An antibody Fv against an XRE-family helix-turn-helix domain

We start with an antibody Fv that rests its heavy-chain loops against helices of its target and the turns next to them. The target is the XRE-family HTH domain of a DNA-binding transcriptional regulator from Halarsenatibacter silvermanii. Every structure and outcome here is a computed prediction, untested by experiment.

The target sequence: MYYYYQKNRLDNLIKHRVERGLTQQDMADYLGMGRSTYQRKEYGENQFLLNESIILMLFFGEPFMDLFGDLFESFARMEVDKNS

The starting design: VH: QVQLVESGGGVVQPGRSLRLSCAASGFRFKIYIMHWVRQAPGKGLEWVAIIDHFGKEKYYADSVKGRFTISRDNSKNTLHLQMNSLRAEDTAIYYCAREEILTWTLEPSHALDVWGQGTTVTVSS VL: QSVLTQPPSVSEAPRQRVTISCSGSSSNIGSNGVNWYQQFPGKAPKLLIYYNNQRASGVSDRFSGSKSGTSASLAISGLQSEDEAYYYCAAWDSSTNSVVFGGGTKLTVL

The predicted pose of the binder on its target:
Amino acid sequence: MYYYYQKNRLDNLIKHRVERGLTQQDMADYLGMGRSTYQRKEYGENQFLLNESIILMLFFGEPFMDLFGDLFESFARMEVDKNS
Amino acid sequence: QVQLVESGGGVVQPGRSLRLSCAASGFRFKIYIMHWVRQAPGKGLEWVAIIDHFGKEKYYADSVKGRFTISRDNSKNTLHLQMNSLRAEDTAIYYCAREEILTWTLEPSHALDVWGQGTTVTVSS
Amino acid sequence: QSVLTQPPSVSEAPRQRVTISCSGSSSNIGSNGVNWYQQFPGKAPKLLIYYNNQRASGVSDRFSGSKSGTSASLAISGLQSEDEAYYYCAAWDSSTNSVVFGGGTKLTVL
């Protein structure tokens, strides 16, 4: 892990959470995990499980791309770097 | 301490309106789905309405559709029930109730784990 | 007329076991979890069992729930006088997008 391509924070997820006045602790409580575990996933340091992602889609009432589109953006950025 | 306290009940004539309120304390109100349930004198429980976390989805019992509106104010930790065109059959104790969060399944529980003490609505001539 | 059917009353001697039945349809009990509530006169209901067989926090292991097809059952073992109350089953009904309750069962401890 000596070359660490900066993992994308889930800025869309953060935006939806903050707009609704929710703390990371609130989200952690809703998902049944610790706050630091949630924080690492929200910051892109760890990945959400598929089940957790679906729960978040249902909770916010938002499509996958509206919450997790930053992951797609990270993939597109990695493809550009490979070609250059 | 987790608590729900209803208010706004009273005696009104048919065709009039009332607005019920439910004050939540001791828990993070905004992450819970909320319900209204009523109980007519000497009768069983009758579900009235449900509202999701942010008020995007609302469902009502057929007996109250078009007359009642459920709403919530997450900044004030309050749930509301606007009751219009009241009828004698709406006479009941009205309970505010919190839906339990299940972290181990995708299915909503629709299980009401916290109830208020209720507020009485009487509709009579 | 309740959507879910419960017996109006049941009775049994102290320390014995009683079951309370709840009969519904494919759109409610058949497709969704069943919840059970206890209500003493003049008090708000209390959740006992959720998602068919899960006990709510603080509920004695003398209470248990089960579901088979479109029917559910609440069992109470080691009956005590303080178990005298009304008991309601409930479930989501997917055809009507509503919660449906049983009519309630009065439990008497003889």

The prefixes H: and L: mark the binder's heavy and light chains, and target residues carry no prefix. Numbering is sequential along each chain.

In CDR-H1, H:Arg28 forms a salt bridge with Asp26, H:Lys30 hydrogen-bonds to the Gly21 backbone and lies against Leu22, and H:Ile31 touches Tyr30 and Phe59. In CDR-H2, H:His53 meets those same rings and hydrogen-bonds to Tyr30. H:Phe54 sits among Arg20, Leu22, Phe59 and Phe60, and H:Lys56 pairs with Glu62, close to the like charge of Arg20. In CDR-H3, H:Ile101 meets Tyr30, H:Thr103 meets Leu31 and Gly32, and H:Leu106 lies along Asn51, Ile54 and Ile55. This design is the current lead as we begin, and each round edits the current lead and is compared with it.

Round 1 changes H:histidine 53 to isoleucine and H:lysine 56 to histidine. The modelled interface deteriorates sharply, and the binder can no longer be placed reliably. Isoleucine cannot keep the hydrogen bond to Tyr30, and a mostly neutral histidine is a poor partner for Glu62. Either loss could matter, and we keep neither edit.

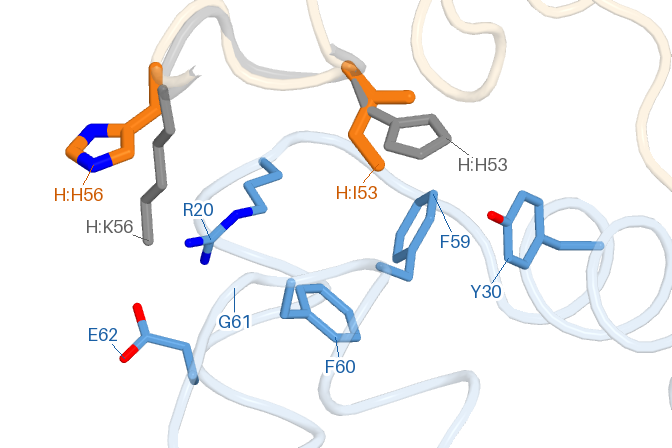
H:Ile53 and H:His56 laid onto the earlier pose near Tyr30, Phe59 and Glu62, with old side chains gray, new ones orange and target residues blue. In every panel, a dashed line is a polar contact in that particular model; only those that persist from model to model count as bonds in the text.

Round 2 changes H:phenylalanine 54 to tryptophan, H:lysine 56 to arginine and H:leucine 106 to isoleucine. This design is predicted to bind better and becomes the current lead. H:Trp54 keeps the neighbours of the old ring and adds a hydrogen bond to the Phe59 backbone, which a phenylalanine side chain cannot offer. H:Arg56 retains the Glu62 salt bridge and also bonds to the backbone of Phe60 and Gly61. H:Ile106 stays on Ile54 and Ile55 but leaves Asn51. Meanwhile, H:Arg28 and H:Lys30 gain bonds to the backbone of Gly21 and Arg20, respectively. The added hydrogen bonding plausibly helps, though no single edit can take the credit.

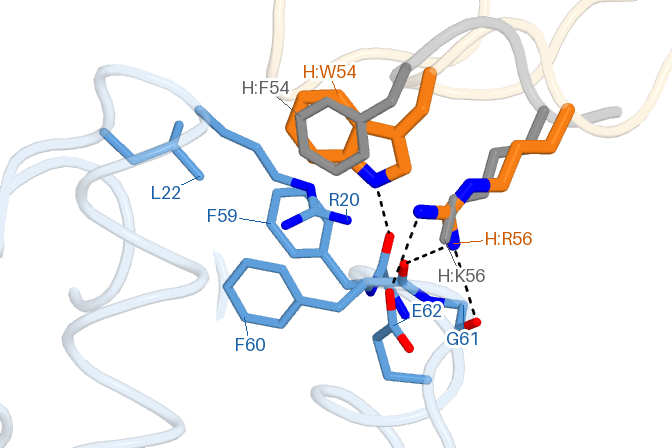
The edits to H:Trp54 and H:Arg56, with Arg20, Leu22 and Phe59 through Glu62.

In round 3 we take H:threonine 105 to aspartate. Predicted affinity falls steeply, with no dependable pose, and the threonine stays. It only grazes Ile55, so lost contacts hardly explain the result. Perhaps a charge is costly near that nonpolar surface, or the loop changes shape.

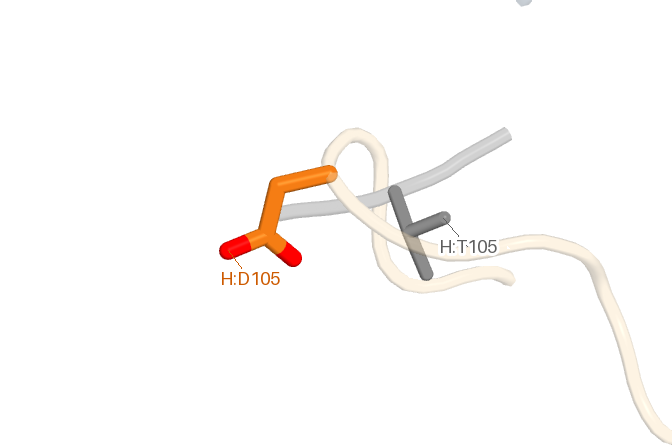
The edit to H:Asp105, with no target residue near enough to draw.

Round 4 returns H:arginine 56 to lysine. It scores about level with the current lead, which keeps its arginine. The lysine merely brushes Gly61, without the backbone bonds or the Glu62 salt bridge, but it also escapes the like charge of Arg20. These changes may offset each other, or those bonds may be worth less than they appear.

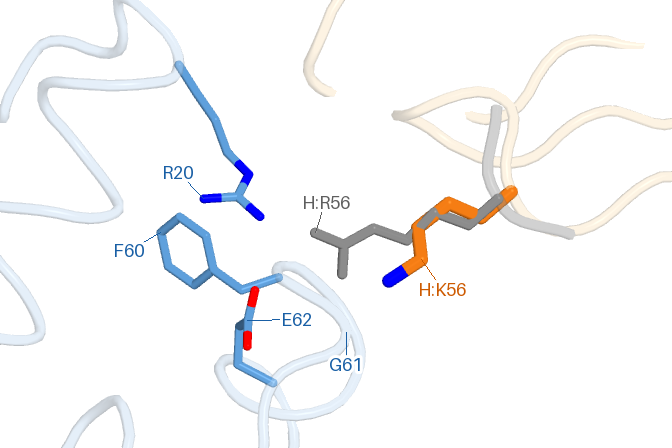
The edit to H:Lys56, beside Arg20, Phe60, Gly61 and Glu62.

Round 5 combines H:arginine 28 to serine, H:lysine 30 to glycine and H:arginine 56 to leucine. It comes out far behind in the prediction and finds no settled placement. The edits remove the positive side chains that reach Asp26, Glu62 and the backbone around Gly21. That is a likely cause, but we cannot apportion it.

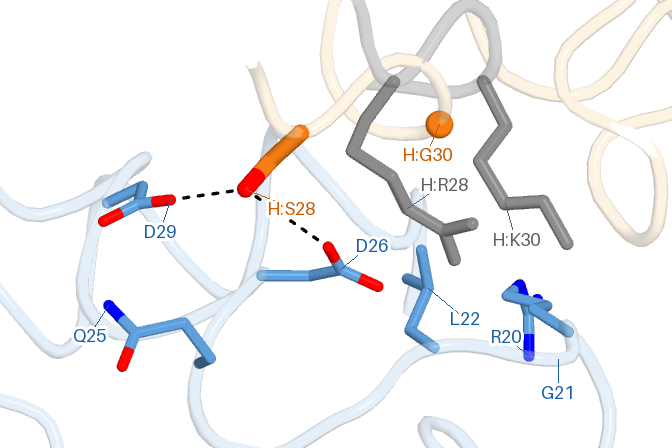
The edits to H:Ser28 and H:Gly30, with Arg20, Gly21, Leu22 and Asp26.

Round 6 takes H:arginine 56 to lysine, H:isoleucine 101 to valine and H:threonine 105 to isoleucine. The design is predicted to bind worse and is set aside. H:Lys56 keeps only a bond to the Gly61 backbone, H:Val101 still touches Tyr30, and H:Ile105 makes no lasting contact. Nearby, H:Thr103 trades Gly32 for Tyr30. Since the lysine alone makes little difference, suspicion falls on the CDR-H3 edits.

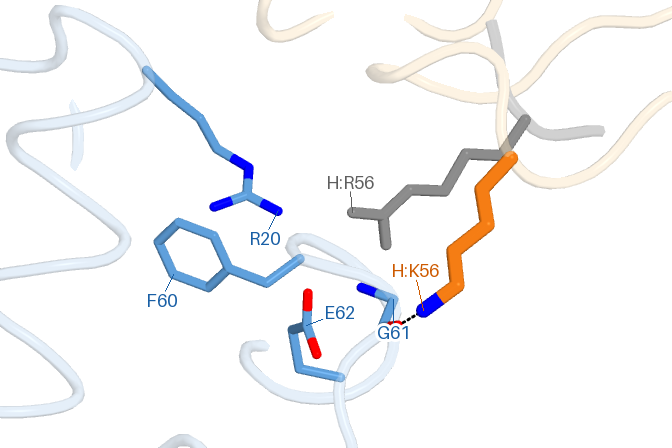
The edit to H:Lys56 in this variant, with Arg20 and Phe60 through Glu62.

For round 7, the edits are H:arginine 56 to glutamate, H:threonine 103 to leucine and H:isoleucine 106 to proline. The variant scores far below the current lead, and its pose is too uncertain to read. Glutamate could repel Glu62, leucine could crowd Leu31 and Gly32, and proline could bend the loop away from Ile54 and Ile55.

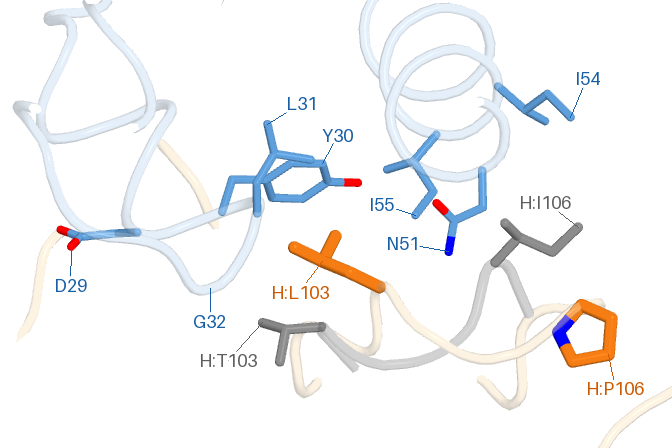
The edits to H:Leu103 and H:Pro106, with Leu31, Gly32, Ile54 and Ile55.

Round 8 changes H:histidine 53 to proline, H:tryptophan 54 to phenylalanine and H:isoleucine 101 to proline. The modelled interface deteriorates badly, leaving no clear docking. Phenylalanine is compatible with the starting pose, so the prolines are the likelier cause. Each replaces a partner of Tyr30 and restricts the backbone of a loop.

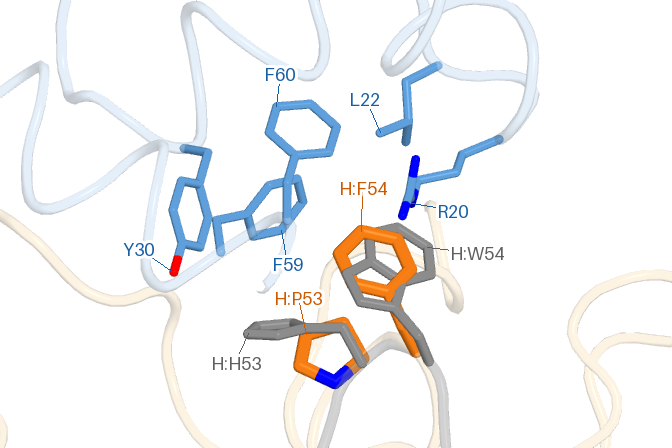
The edits to H:Pro53 and H:Phe54, with Leu22, Tyr30, Phe59 and Phe60.

Round 9 brings H:isoleucine 31 to asparagine, H:tryptophan 54 to leucine and H:threonine 103 to methionine. Predicted affinity falls a long way, and no trustworthy pose emerges. Asparagine would put a polar group against Tyr30 and Phe59, leucine lacks the indole's broad face and hydrogen bond donor, and methionine needs more room by Gly32. Any of these may contribute.

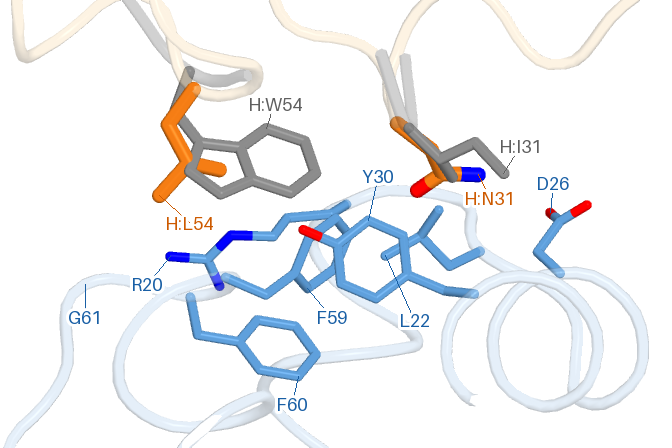
H:Leu54 and H:Asn31 laid onto the earlier pose, among Leu22, Tyr30, Phe59 and Phe60.

In round 10 we change H:histidine 53 to phenylalanine and H:arginine 56 to serine. This pair is predicted to bind much worse, with its placement unresolved. Phenylalanine keeps a ring but cannot hydrogen-bond to Tyr30, while serine is uncharged and probably too short to reach the turn around Gly61.

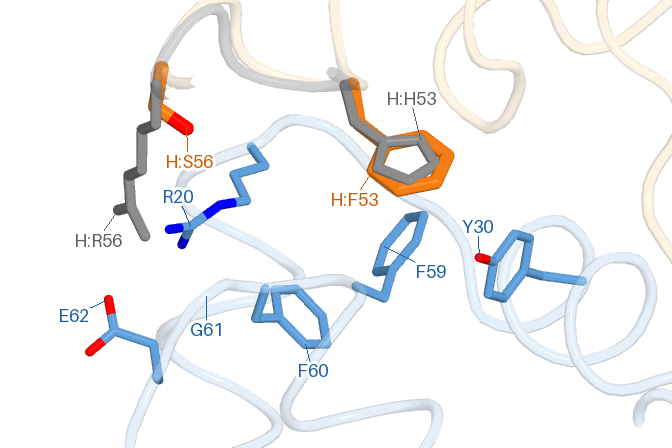
The edits to H:Phe53 and H:Ser56, with Tyr30, Phe59, Gly61 and Glu62.

Round 11 makes one edit, H:arginine 56 to isoleucine. It comes out far behind in the prediction, without a reliable pose. Compare lysine, which gives up the same bonds to Phe60, Gly61 and Glu62 at no evident cost. The inference is that this position needs a long, flexible, positive side chain more than any particular bond.

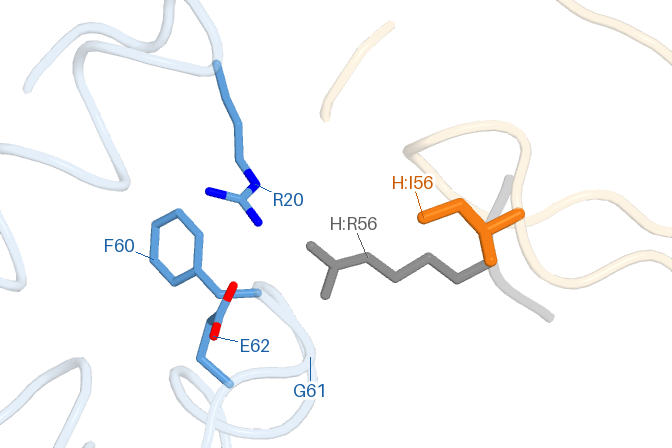
The edit to H:Ile56, beside Arg20, Phe60, Gly61 and Glu62.

Round 12 takes H:histidine 53 to isoleucine on its own. It scores far below the current lead and loses any definite placement, so this edit may have been enough to sink round 1. Histidine offers a flat ring to Phe59 and a polar nitrogen to Tyr30, and a branched hydrocarbon apparently cannot stand in for that combination.

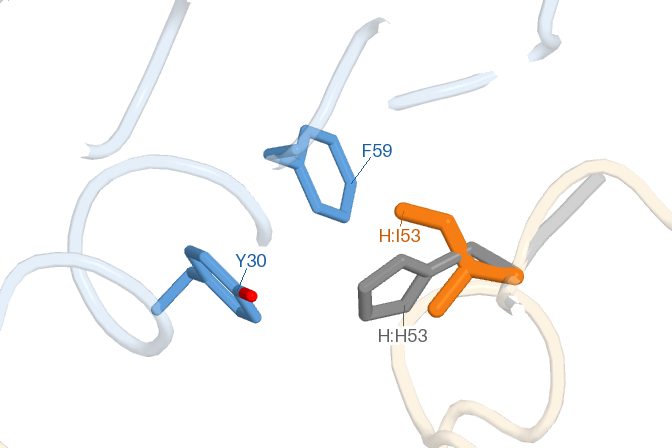
H:Ile53 laid onto the earlier pose, next to Tyr30 and Phe59.

Round 13 combines H:lysine 30 to tyrosine, H:isoleucine 31 to leucine and H:threonine 103 to glutamate. The modelled interface deteriorates severely, and the new contacts cannot be read. Tyrosine would probably give up the lysine's bonds to the Arg20 and Gly21 backbone, leucine reshapes the contact with Tyr30 and Phe59, and glutamate brings a charge up to the target's Leu31. This round cannot separate their effects.

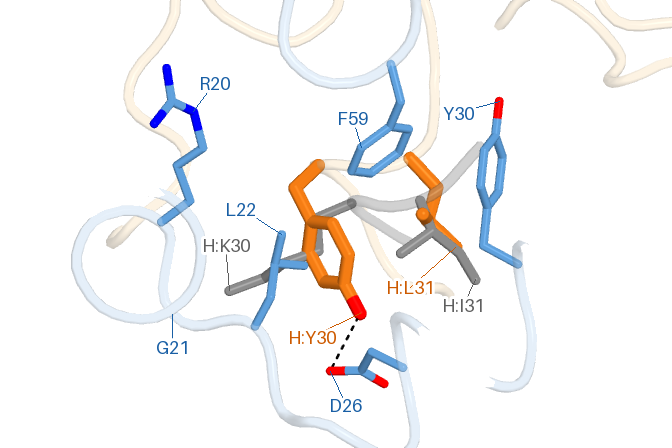
The edits to H:Tyr30 and H:Leu31, with the target's Arg20, Gly21, Tyr30 and Phe59.

In round 14, the edit is H:tryptophan 54 to serine. Predicted affinity falls sharply, and the binder has no convincing position. Serine is far too small to span Arg20, Leu22, Phe59 and Phe60, which suggests that the large ring serves as an anchor in this mostly nonpolar patch.

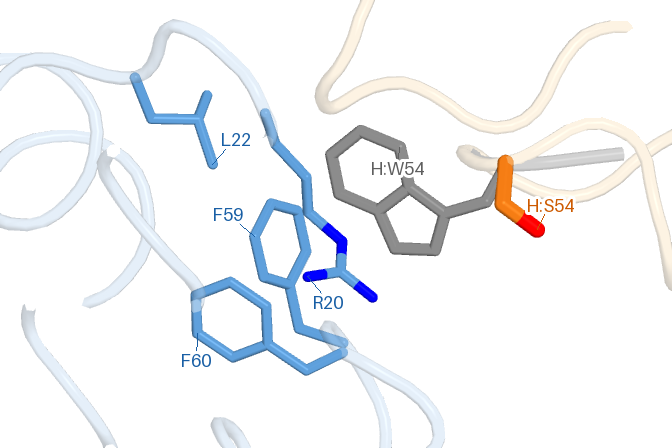
H:Ser54 laid onto the earlier pose, among Arg20, Leu22, Phe59 and Phe60.

Round 15 changes H:threonine 105 to proline. The variant is predicted to bind far worse and cannot be placed with confidence. Both aspartate and proline are therefore costly at a residue that scarcely reaches Ile55. The threonine may matter through the conformation of CDR-H3, although the contacts do not show this.

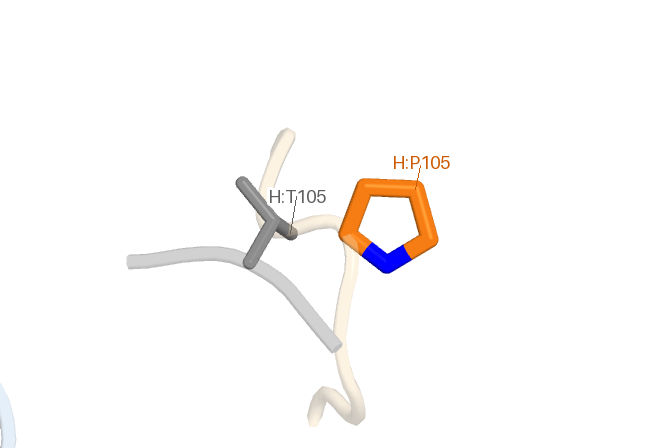
The edit to H:Pro105, with no target residue within drawing range.

Round 16 takes H:aspartate 52 to glycine and H:glutamate 107 to arginine. The modelled interface improves, and both edits pass into the current lead. Neither position touches the target steadily before or after, and H:Arg56 even loses its bond to Gly61, so the contacts do not explain the gain. A more positive binder may suit a site bearing Asp26, Asp29 and Glu62, or glycine may let CDR-H2 settle differently.

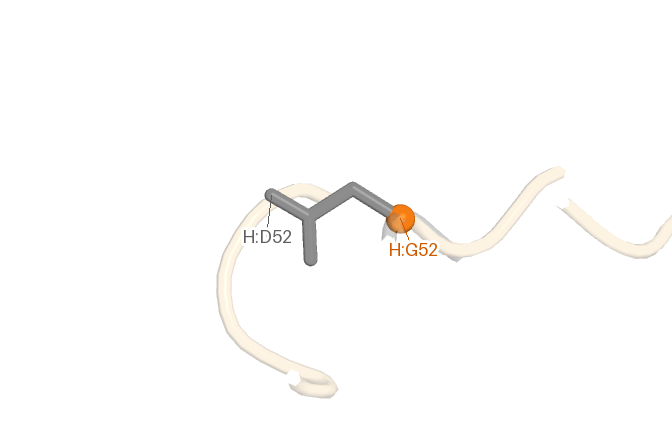
The edit to H:Gly52, with no target residue close enough to show.

Round 17 changes H:arginine 28 to tyrosine. It scores far below the current lead, with no well-defined pose, and the arginine stays. Tyrosine has bulk but cannot form the salt bridge to Asp26, and it may also miss the Gly21 backbone. Positive charge and reach seem to be what count here.

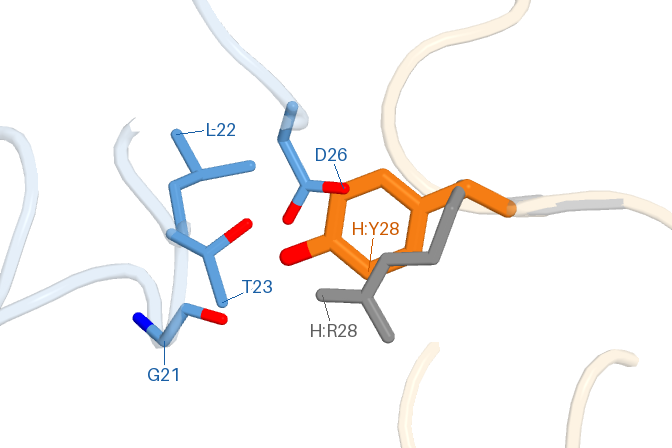
H:Tyr28 laid onto the earlier pose, near Gly21, Leu22, Thr23 and Asp26.

Round 18 takes H:isoleucine 31 to leucine alone. Predicted affinity rises, and the edit is kept. By this stage the isoleucine touches only Phe59, whereas leucine holds that contact and also reaches Asp26. Moving the branch farther from the backbone seems to give a better fit. The same edit is part of round 13, which now points to its companions there, though the background has since changed.

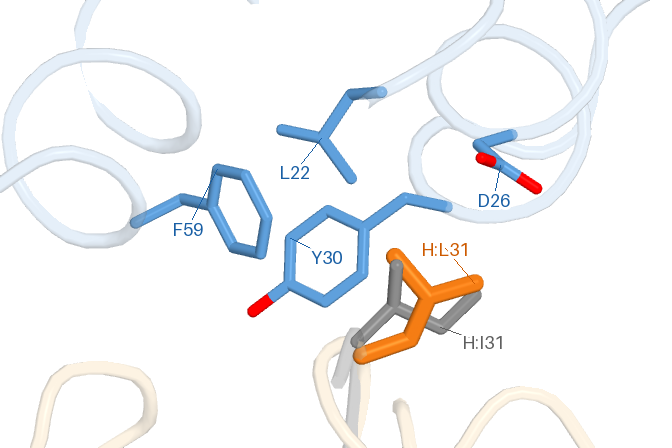
The edit to H:Leu31, with Leu22, Asp26, Tyr30 and Phe59.

That gives us the best design overall, which comes out far ahead of the start in the prediction and has a confidently modelled interface. It carries H:Leu31, H:Gly52, H:Trp54, H:Arg56, H:Ile106 and H:Arg107, with the light chain unchanged.

The final design: VH: QVQLVESGGGVVQPGRSLRLSCAASGFRFKLYIMHWVRQAPGKGLEWVAIIGHWGREKYYADSVKGRFTISRDNSKNTLHLQMNSLRAEDTAIYYCAREEILTWTIRPSHALDVWGQGTTVTVSS VL: QSVLTQPPSVSEAPRQRVTISCSGSSSNIGSNGVNWYQQFPGKAPKLLIYYNNQRASGVSDRFSGSKSGTSASLAISGLQSEDEAYYYCAAWDSSTNSVVFGGGTKLTVL

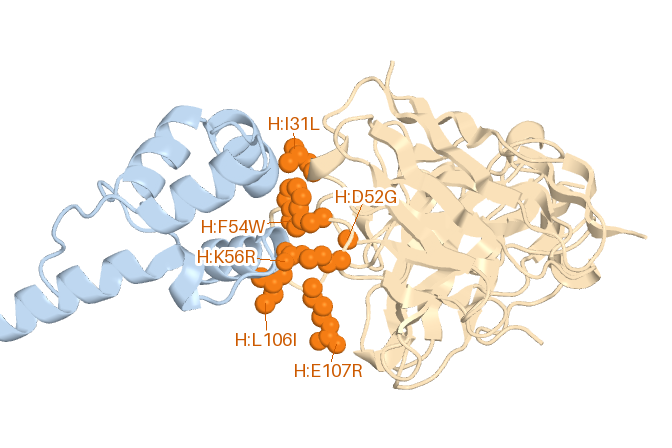
The whole final complex, with the target pale blue, the binder pale orange and side chains that differ from the start as orange spheres.

So what does this target want from a binder? The predictions favor a large aromatic at H:54 against Arg20, Leu22, Phe59 and Phe60, where tryptophan can also bond to the backbone. Beside it they favor histidine at H:53 for Tyr30 and Phe59, and leucine at H:31 for Phe59 and Asp26. Around this core they favor long positive side chains: arginine at H:28 facing Asp26, and arginine or lysine at H:56, even though the final model lacks the Glu62 salt bridge. Lysine at H:30 fits the pattern but is never tested alone.

In CDR-H3, the favored design lays H:Ile101 on Tyr30, H:Thr103 on Leu31 and Gly32, and H:Ile106 on Asn51, Ile54 and Ile55, and it keeps threonine at H:105. Glycine at H:52 and arginine at H:107 are supported only as a pair. The clearest things to avoid, according to the predictions, are a tiny side chain at H:54, isoleucine at H:53 or H:56, tyrosine in place of the charge at H:28, and aspartate or proline at H:105, however little that position seems to touch the target.